# A nanobody against BamE, replacement by replacement

The target is the outer membrane protein assembly factor BamE. The site is a stretch of β-strands and neighboring loops that mixes methionines and aromatic rings with charged side chains.

Target sequence: MKHRIFVFIFLLSSLIAKSQTSNIMTSSEFEGIKINTTTLADLKKTKGKQSAVEKLLGPAASFSMNETETYYYFTFNGLKVDFSTMGSKPFVESFEINSNASSITIKGATVTIGDNISKLGKIVFSLGRNGAKSILFTECEDCDAFINIEFDQAANTITKISYMDMS

Starting nanobody: EVQLVESGGGLVQPGGSLRLSCTTSTSSLIVGPMGWYRQAPGKQRELVASIAKSGDTHYADSMKGRFTISRDNARNTVFLEMNNLTTEDTAVYYCNARILTVSNKFENYWGQGTQVTVSS

Predicted complex (target, then binder):
């Protein structure tokens, strides 16, 4: 009898912990997110090698490395991409779309800076660590990689699109 | 304000061991990968070991089998256990943390360094 009460409490906690604060995607959907015409999966396969990245994204406006060559920084028109070469993990640490010269495609919806968030269809909002509402896409509740879309709260127009891999 | 505080350096004889630690202070920022780098006189700073938030580790080839990196995520602390030290391990050892700020940007933070000296 005591074990049934413990199991019920655990299951209730699991349901509460899975409440939607982010837009959950399958692994196939998440890896198929496109920056311009390049999928996140294909970008990860470059492992930050400059020639491979530029084959996918075009010539970089700038490329640099940190002192120890453990982070690679690429700048393109309306897009920044940072790679980490530390560890055995995928090497895309982050990207940022900061102008309408670049776009993202998420679950078939293509959006860029200045687009209305309604183009994303039905979505849930998150409270960002800066206190403003944003739109979060991830594979799972406990995943360390996500897309964050910031928007002007009055106009509902996209102001920044970011990817972070915190693993 | 983020601060990284290293400890555990010092003088040790060849074949000896040291344990370095580094605590990252923050209340509002997410601490991602942490690592240890070293710089010997006249040399470039080089990666020794790194550890992801998940616990996945990476070691520079020359450190394999002698050094062990670990972390305590609850205390934002990274450790480096160094065994079978030789004079070639003499260097300043630096802690690094890659920290996600409230503006969703990764930034590198470095400690001041701790001296490790291996001599008889």
């Amino acid at each position: 009898m005591k074990h049934r009460i413990f199991v019920f409490i655990f299951l209730l906690s699991s349901l509460i912990a899975k409440s939607q604060t982010s837009n959950i995607m399958t692994s196939s959907e998440f890896e198929g997110i496109k920056i311009n015409t390049t999928t996140l999966a294909d970008l990860k396969k470059t492992k930050g090698k400059q020639s491979a990245v530029e084959k996918l994204l075009g010539p970089a406006a700038s490329f640099s490395m940190n002192e120890t060559e453990t982070y690679y920084y690429f700048t393109f028109n309306g897009l920044k991409v940072d790679f980490s070469t530390m560890g055995s993990k995928p090497f895309v640490e982050s990207f940022e779309i900061n102008s309408n010269a670049s776009s993202i495609t998420i679950k078939g919806a293509t959006v860029t800076i200045g687009d209305n968030i309604s183009k994303l269809g039905k979505i849930v909002f998150s409270l960002g660590r800066n206190g403003a509402k944003s739109i979060l896409f991830t594979e799972c509740e406990d995943c360390d990689a996500f897309i964050n879309i910031e928007f002007d709260q009055a106009a509902n127009t996209i102001t920044k699109i970011s990817y972070m891999d915190m693993s | 304000e983020v601060q990284l505080v290293e400890s555990g350096g010092g003088l040790v004889q060849p074949g000896g061991s040291l344990r370095l630690s580094c605590t990252t202070s923050t209340s509002s920022l997410i601490v991602g990968p942490m690592g240890w780098y070293r710089q010997a006189p006249g040399k470039q700073r080089e990666l020794v070991a790194s550890i992801a938030k998940s616990g996945d580790t990476h070691y520079a080839d020359s450190m394999k089998g002698r050094f062990t990196i670990s972390r305590d995520n609850a205390r934002n602390t990274v450790f480096l256990e160094m065994n079978n030290l030789t004079t070639e391990d003499t260097a300043v050892y630096y802690c690094n943390a890659r920290i996600l700020t409230v503006s969703n940007k990764f930034e590198n933070y470095w400690g001041q360094g701790t001296q490790v000296t291996v001599s008889s």

Numbering runs sequentially along each chain and follows no antibody scheme. All structures and binding effects here are computed estimates, untested by experiment.

At the start, the binder's CDR3 loop lies across target E93, M164 and M166, CDR1 touches target R129 and M166, and CDR2 meets the target loop around M86. Each trial alters the parent, meaning the best design so far.

## Across the three CDR loops

Trial 1 combines H to Y at position 58 in CDR2 with V to L at position 102 in CDR3. H58 rests against target G87, while V102 only grazes target R129 and N130. The pair likely makes the nanobody a tighter binder, and both replacements are carried forward. Y58 covers target M86 as well as G87, and L102 settles against target R129. Both larger side chains may bury more surface, but their contributions cannot be separated.

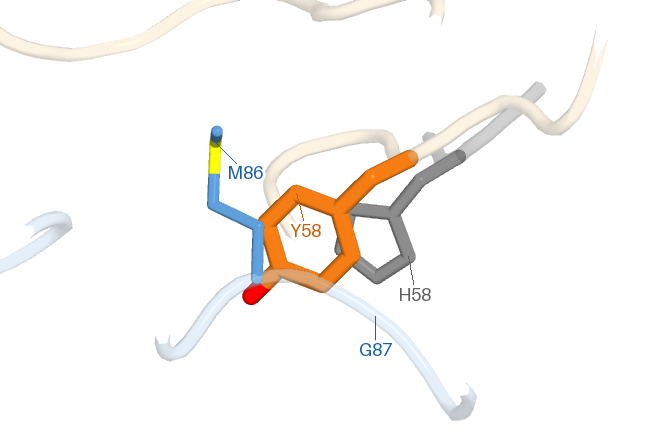
H to Y at position 58 beside target M86 and G87, with the old side chain gray, the new one orange and target residues blue. In every panel, a dashed line is a polar contact in that particular model; the description keeps to bonds found in a majority of the models.

Trial 2 makes I to Q at position 30 in CDR1 and D to W at position 56 in CDR2. I30 lies against target R129 and M166, and D56 has no stable partner in this parent. Engineered together, the replacements are predicted to loosen binding. Q30 keeps only target M166, W56 leans on target K89, and binder L47 loses target M86. Lost hydrophobic contact may outweigh a new hydrogen bond from binder N104 to target E150, though either replacement could be responsible.

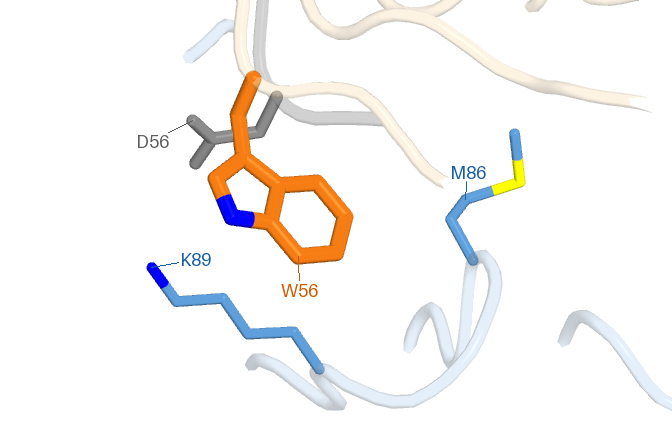
D to W at position 56, with target M86 and K89.

Trial 3 changes CDR3, with R to M at position 98 and N to Y at position 104. R98 rests on target Y71 and forms a salt bridge with target E93; N104 hydrogen-bonds to target R129 and touches target M164. The resulting binder is expected to grip far less firmly. It has no reliable modeled placement, so its contacts are unknown. Lost polar pairing or crowding by the tyrosine could contribute.

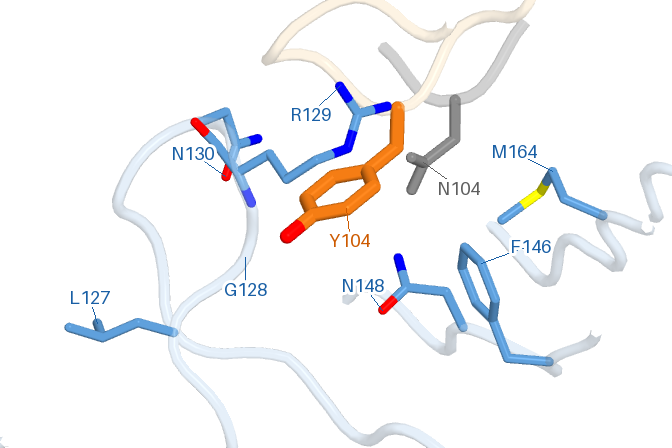
N to Y at position 104, laid onto the parent's pose near target R129, F146, N148 and M164.

Trial 4 pairs Y to F at position 58 with T to R at position 101 in CDR3. Y58 covers target M86 and G87, and T101 makes a backbone hydrogen bond to target R129. This variant is predicted to bind less tightly than the parent. The backbone bond survives, but F58 loses target M86 and binder L47 loses target T70. Thinner packing may matter, as may a positive charge near target R129.

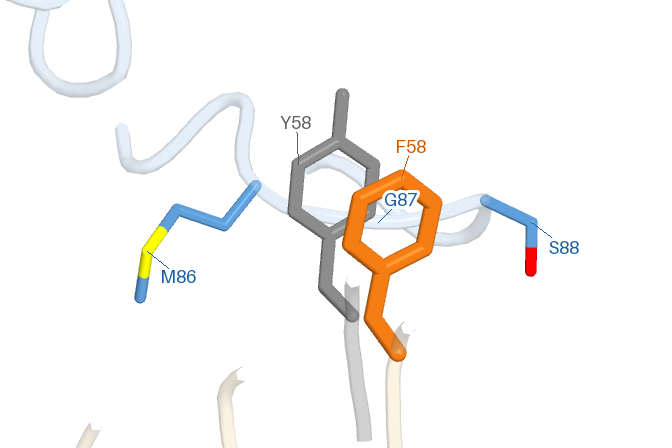
Y to F at position 58, with target M86, G87 and S88.

Trial 5 tests S to D at position 103, a CDR3 residue whose backbone hydrogen-bonds to target K160. Predicted binding is essentially unchanged, and the parent stays. The bond persists, plausibly because it needs no particular side chain. Binder K105 gains a salt bridge to target E96, without evident benefit.

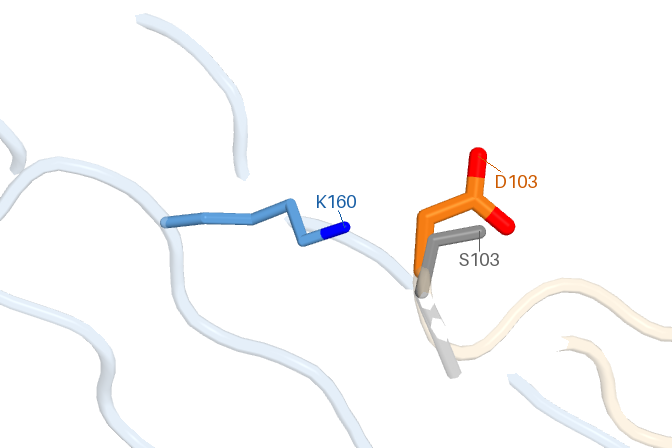
S to D at position 103, with target K160.

Trial 6 makes L to G at position 29 in CDR1, where the leucine only brushes target R129. The modeled interaction roughly matches that of the parent, which is retained. G29 is equally peripheral, binder S28 gains a backbone hydrogen bond to target R129, and binder L47 loses target T70. The leucine probably contributes little.

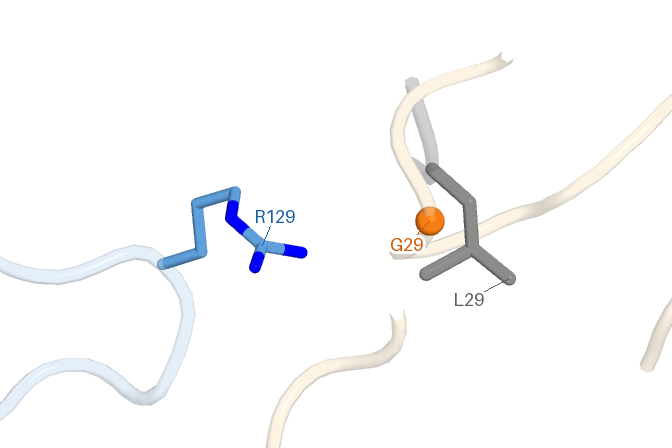
L to G at position 29, with target R129.

## Around target Y71, M86 and R129

Trial 7 makes R to I at position 98, replacing the arginine that lies on target Y71 and pairs with target E93. This likely makes a far looser binder, and no dependable bound arrangement emerges. Isoleucine is branched and nonpolar, so it may leave the target's carboxylate without a polar partner.

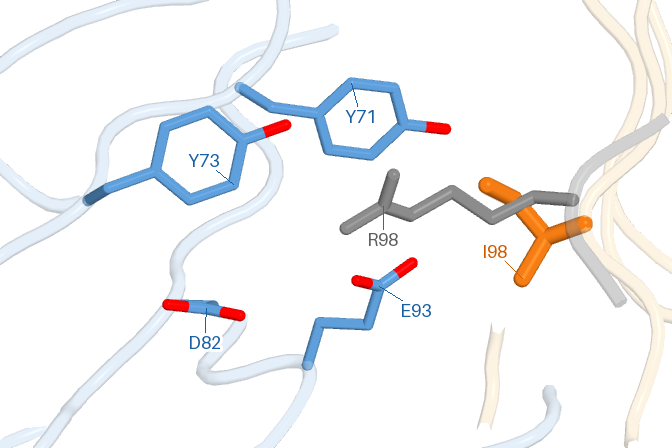
R to I at position 98, laid onto the parent's pose near target Y71, Y73 and E93.

Trial 8 makes P to R at position 33 in CDR1, where the proline scarcely reaches target Y71. The replacement is predicted to tighten binding and joins the parent. R33 lies along target M86 and hydrogen-bonds to its backbone. A long side chain with a donor at its tip seems to suit this loop, even though binder S50 loses target M86, binder L47 loses target T70, and binder K105 approaches the like-charged target K80.

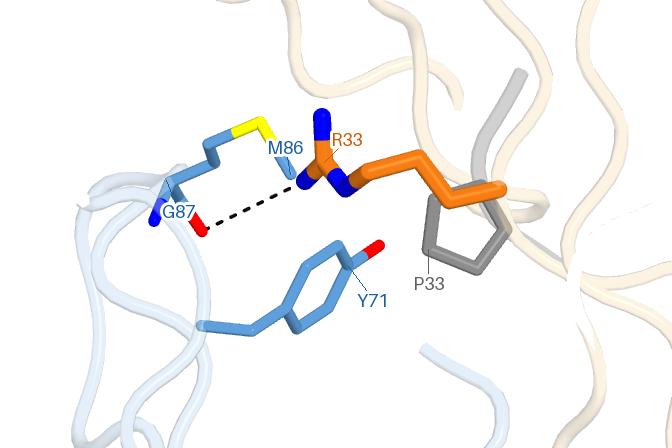
P to R at position 33, with target Y71, M86 and G87.

Trial 9 tries R to N at position 98, where the arginine still contacts target Y71 and E93. The binder is expected to grip about as firmly, and the parent keeps R98. N98 stays against target Y71 and trades the salt bridge for a hydrogen bond to target E93. A polar partner may therefore suffice, although this parent carries R33 and the one used for isoleucine does not.

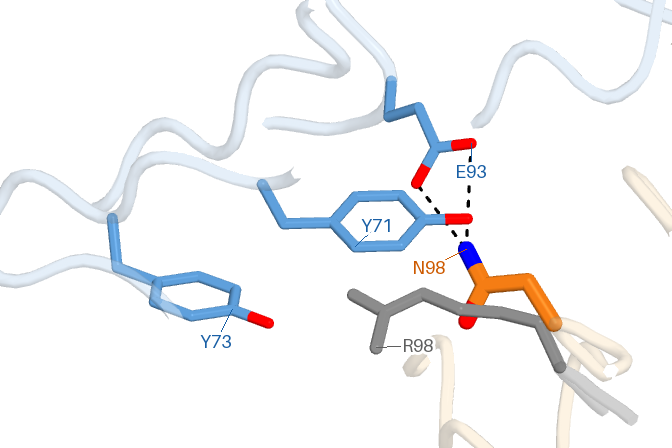
R to N at position 98, with target Y71, Y73 and E93.

Trial 10 makes T to W at position 101, whose backbone bonds to target R129. The variant is computed to bind less tightly. That bond remains, while binder R98 loses its packing against target E93. The bulky ring may shift CDR3, which would also fit the earlier variant with arginine here.

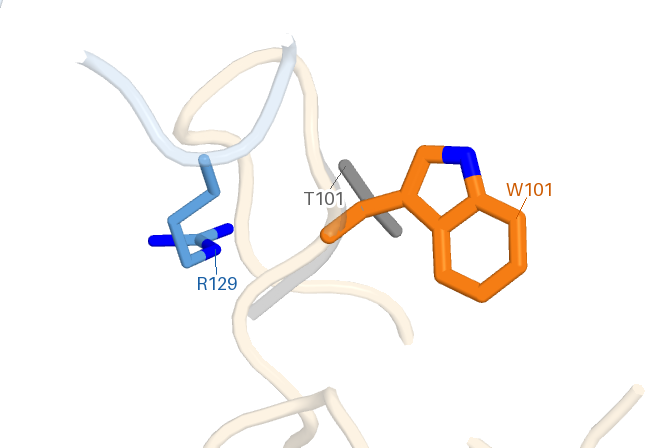
T to W at position 101, with target R129.

## Around target M164 to S167

Trial 11 combines G to A at position 32 in CDR1 with N to D at position 108 in CDR3. Neither original residue touches the target consistently. Predicted binding improves, and both replacements enter the parent. A32 now meets target M166, while D108 still has no lasting contact. The added methyl group may fill a small gap, but neither replacement is tested alone.

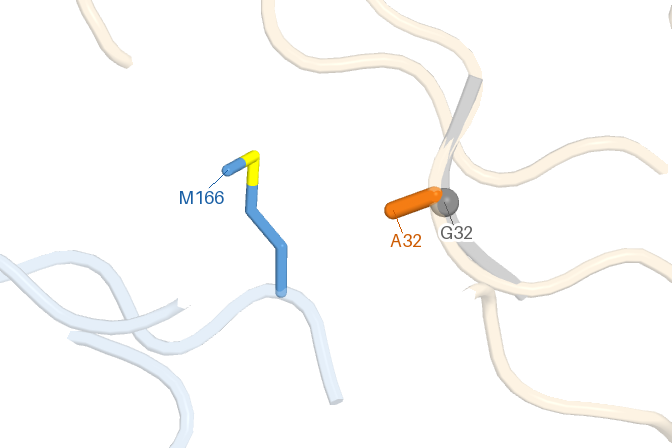
G to A at position 32, with target M166.

Trial 12 makes N to D at position 104, where the asparagine bonds to target R129 and rests on target M164. The modeled interaction is about as strong as before, so the parent stays. D104 keeps target M164, forms a salt bridge with target R129 and hydrogen-bonds to target N148. It also sits near target E150, whose repulsion may cancel those gains.

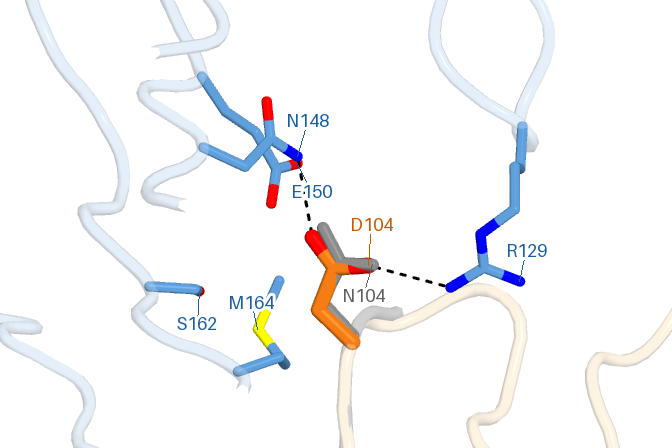
N to D at position 104, with target R129, N148, E150 and M164.

Trial 13 repeats N to D at position 104 alongside S to D at position 54 in CDR2, where the serine skims target D144 and S167. The binder is likely neither tighter nor looser, and neither replacement is kept. D104 has the same mixed charge environment and also touches target S162, while D54 remains marginal. Binder K53 gains target S167 and binder L47 loses target M86, so gains and losses may again balance.

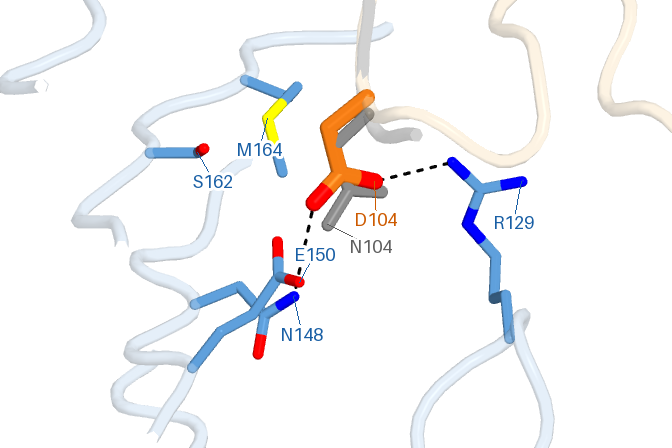
N to D at position 104, with target R129, E150, S162 and M164.

Trial 14 joins S to D at position 54 with S to D at position 103. The first serine lies at the fringe by target D144 and S167, and the second bonds through its backbone to target K160. The pair is predicted to preserve binding, and the parent stays. Binder D54 and K53 now touch target S167, the backbone bond holds, and binder K105 is no longer close to target K80. These adjustments appear to matter little.

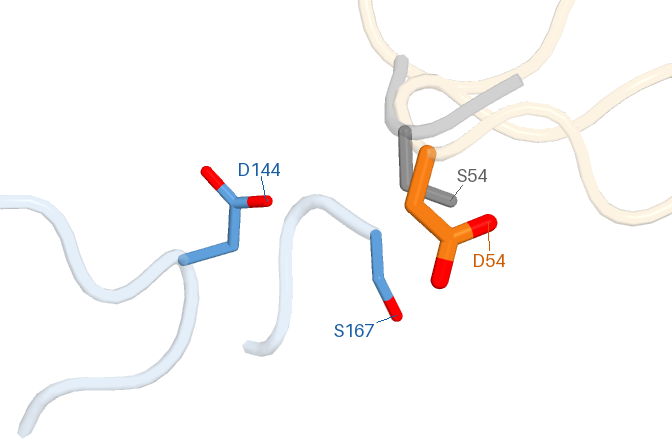
S to D at position 54, with target D144 and S167.

## The M86 loop and the strands under CDR3

Trial 15 makes R to Y at position 33 and L to I at position 100 in CDR3. R33 lies on target M86; L100 contacts target R129, M164 and M166, with a backbone hydrogen bond to that arginine. The binder is expected to grip less firmly. Y33 turns to target M166 and bonds to the backbone of target S167, while I100 loses target R129. Binder K53, D56 and N104 also lose polar links, suggesting a wider shift that either replacement could cause.

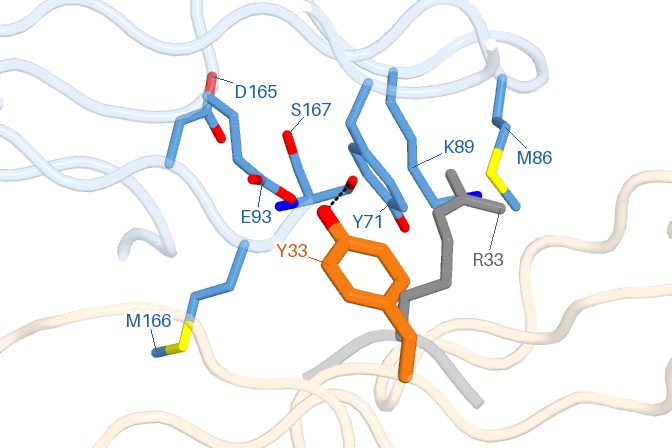
R to Y at position 33, with target M86, M166 and S167.

Trial 16 makes R to I at position 33, again replacing the arginine against target M86. This variant is predicted to bind less tightly. I33 only grazes target Y71, much as proline does, and binder D56 loses its hydrogen bond to the backbone of target S88. Isoleucine probably lacks the reach to engage that loop.

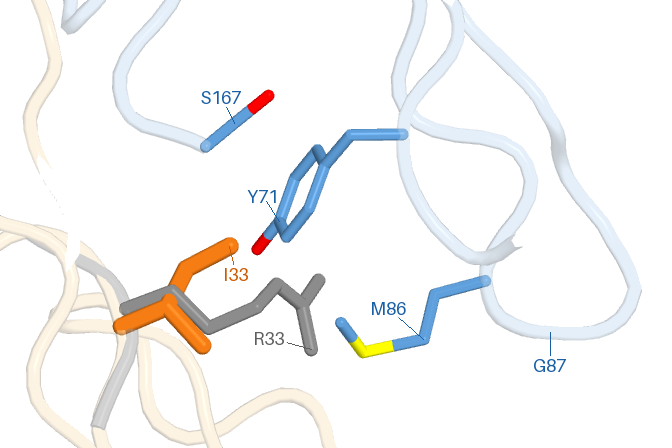
R to I at position 33, with target Y71, M86 and G87.

Trial 17 makes Y to L at position 58, where the ring spans target M86 and G87. Computed binding holds roughly steady, and the parent keeps Y58. L58 retains target M86, which may be the more useful contact. Binder K53 loses its salt bridge to target D144 and binder D56 its bond to target S88, so neither link seems essential.

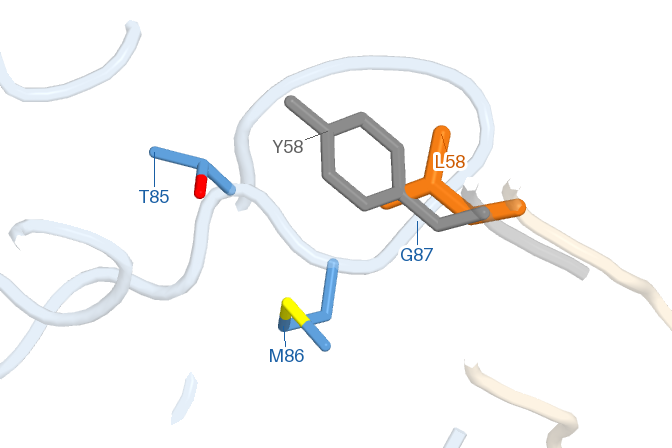
Y to L at position 58, with target T85, M86 and G87.

Trial 18 combines R to K at position 98 with L to N at position 100. R98 engages target Y71, Y73 and E93, and L100 spans target R129, M164 and M166. Carrying both, the binder forms a far weaker predicted interaction. K98 keeps the packing and salt bridge but loses the hydrogen bond to target Y73. N100 retains only target M166, while binder S103 and N104 lose target K160 and M164, respectively. A polar amide on a hydrophobic patch is a plausible cause, though the lysine may contribute.

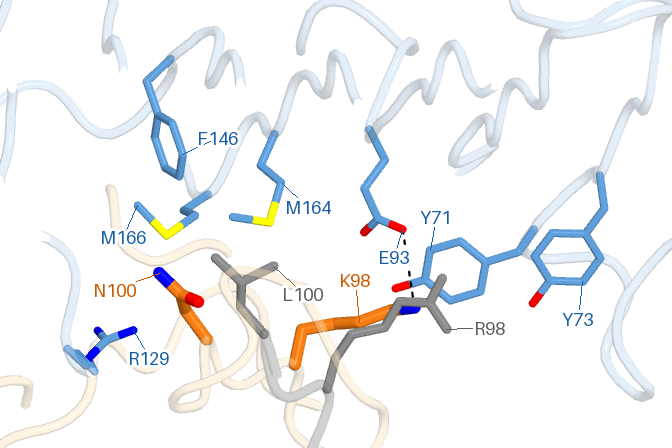
R to K at position 98 and L to N at position 100, with target Y73, E93, R129, M164 and M166.

## What BamE asks of a binder

The best design comes from trial 11 and is predicted to bind far better than the start. It differs by A32, R33, Y58, L102 and D108.

Final sequence: EVQLVESGGGLVQPGGSLRLSCTTSTSSLIVARMGWYRQAPGKQRELVASIAKSGDTYYADSMKGRFTISRDNARNTVFLEMNNLTTEDTAVYYCNARILTLSNKFEDYWGQGTQVTVSS

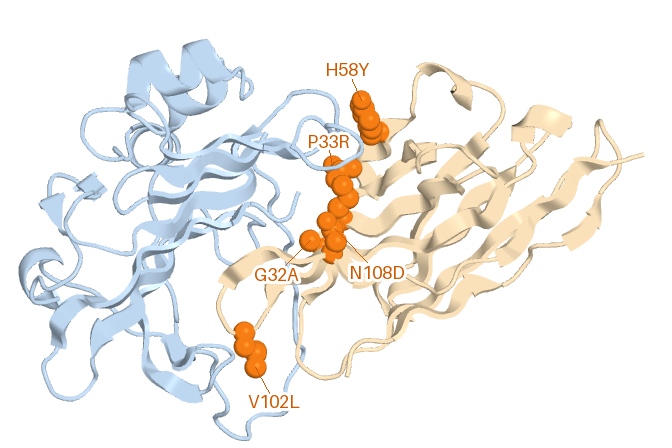
The whole final complex, with the target pale blue, the binder pale orange and side chains that differ from the start as orange spheres.

The predictions favor nonpolar cover for target M164 and M166, supplied collectively by binder I30, A32, L100 and F106. Beside this patch they favor a polar partner for target E93 at binder position 98, either arginine or, with R33 present, asparagine. At target M86 they favor arginine at binder position 33, the only replacement that helps when tested alone, and tyrosine or leucine at 58. Near target R129, the favored design carries T101 and L102, with asparagine or aspartate acceptable at 104.

The predictions argue against a nonpolar residue at binder position 98, isoleucine at 33 and bulk at 101. Replacing I30 or L100 also looks risky, on evidence from paired replacements only. Added negative charge at 54, 103 or 104 is tolerated but brings no predicted gain, even where a new salt bridge forms.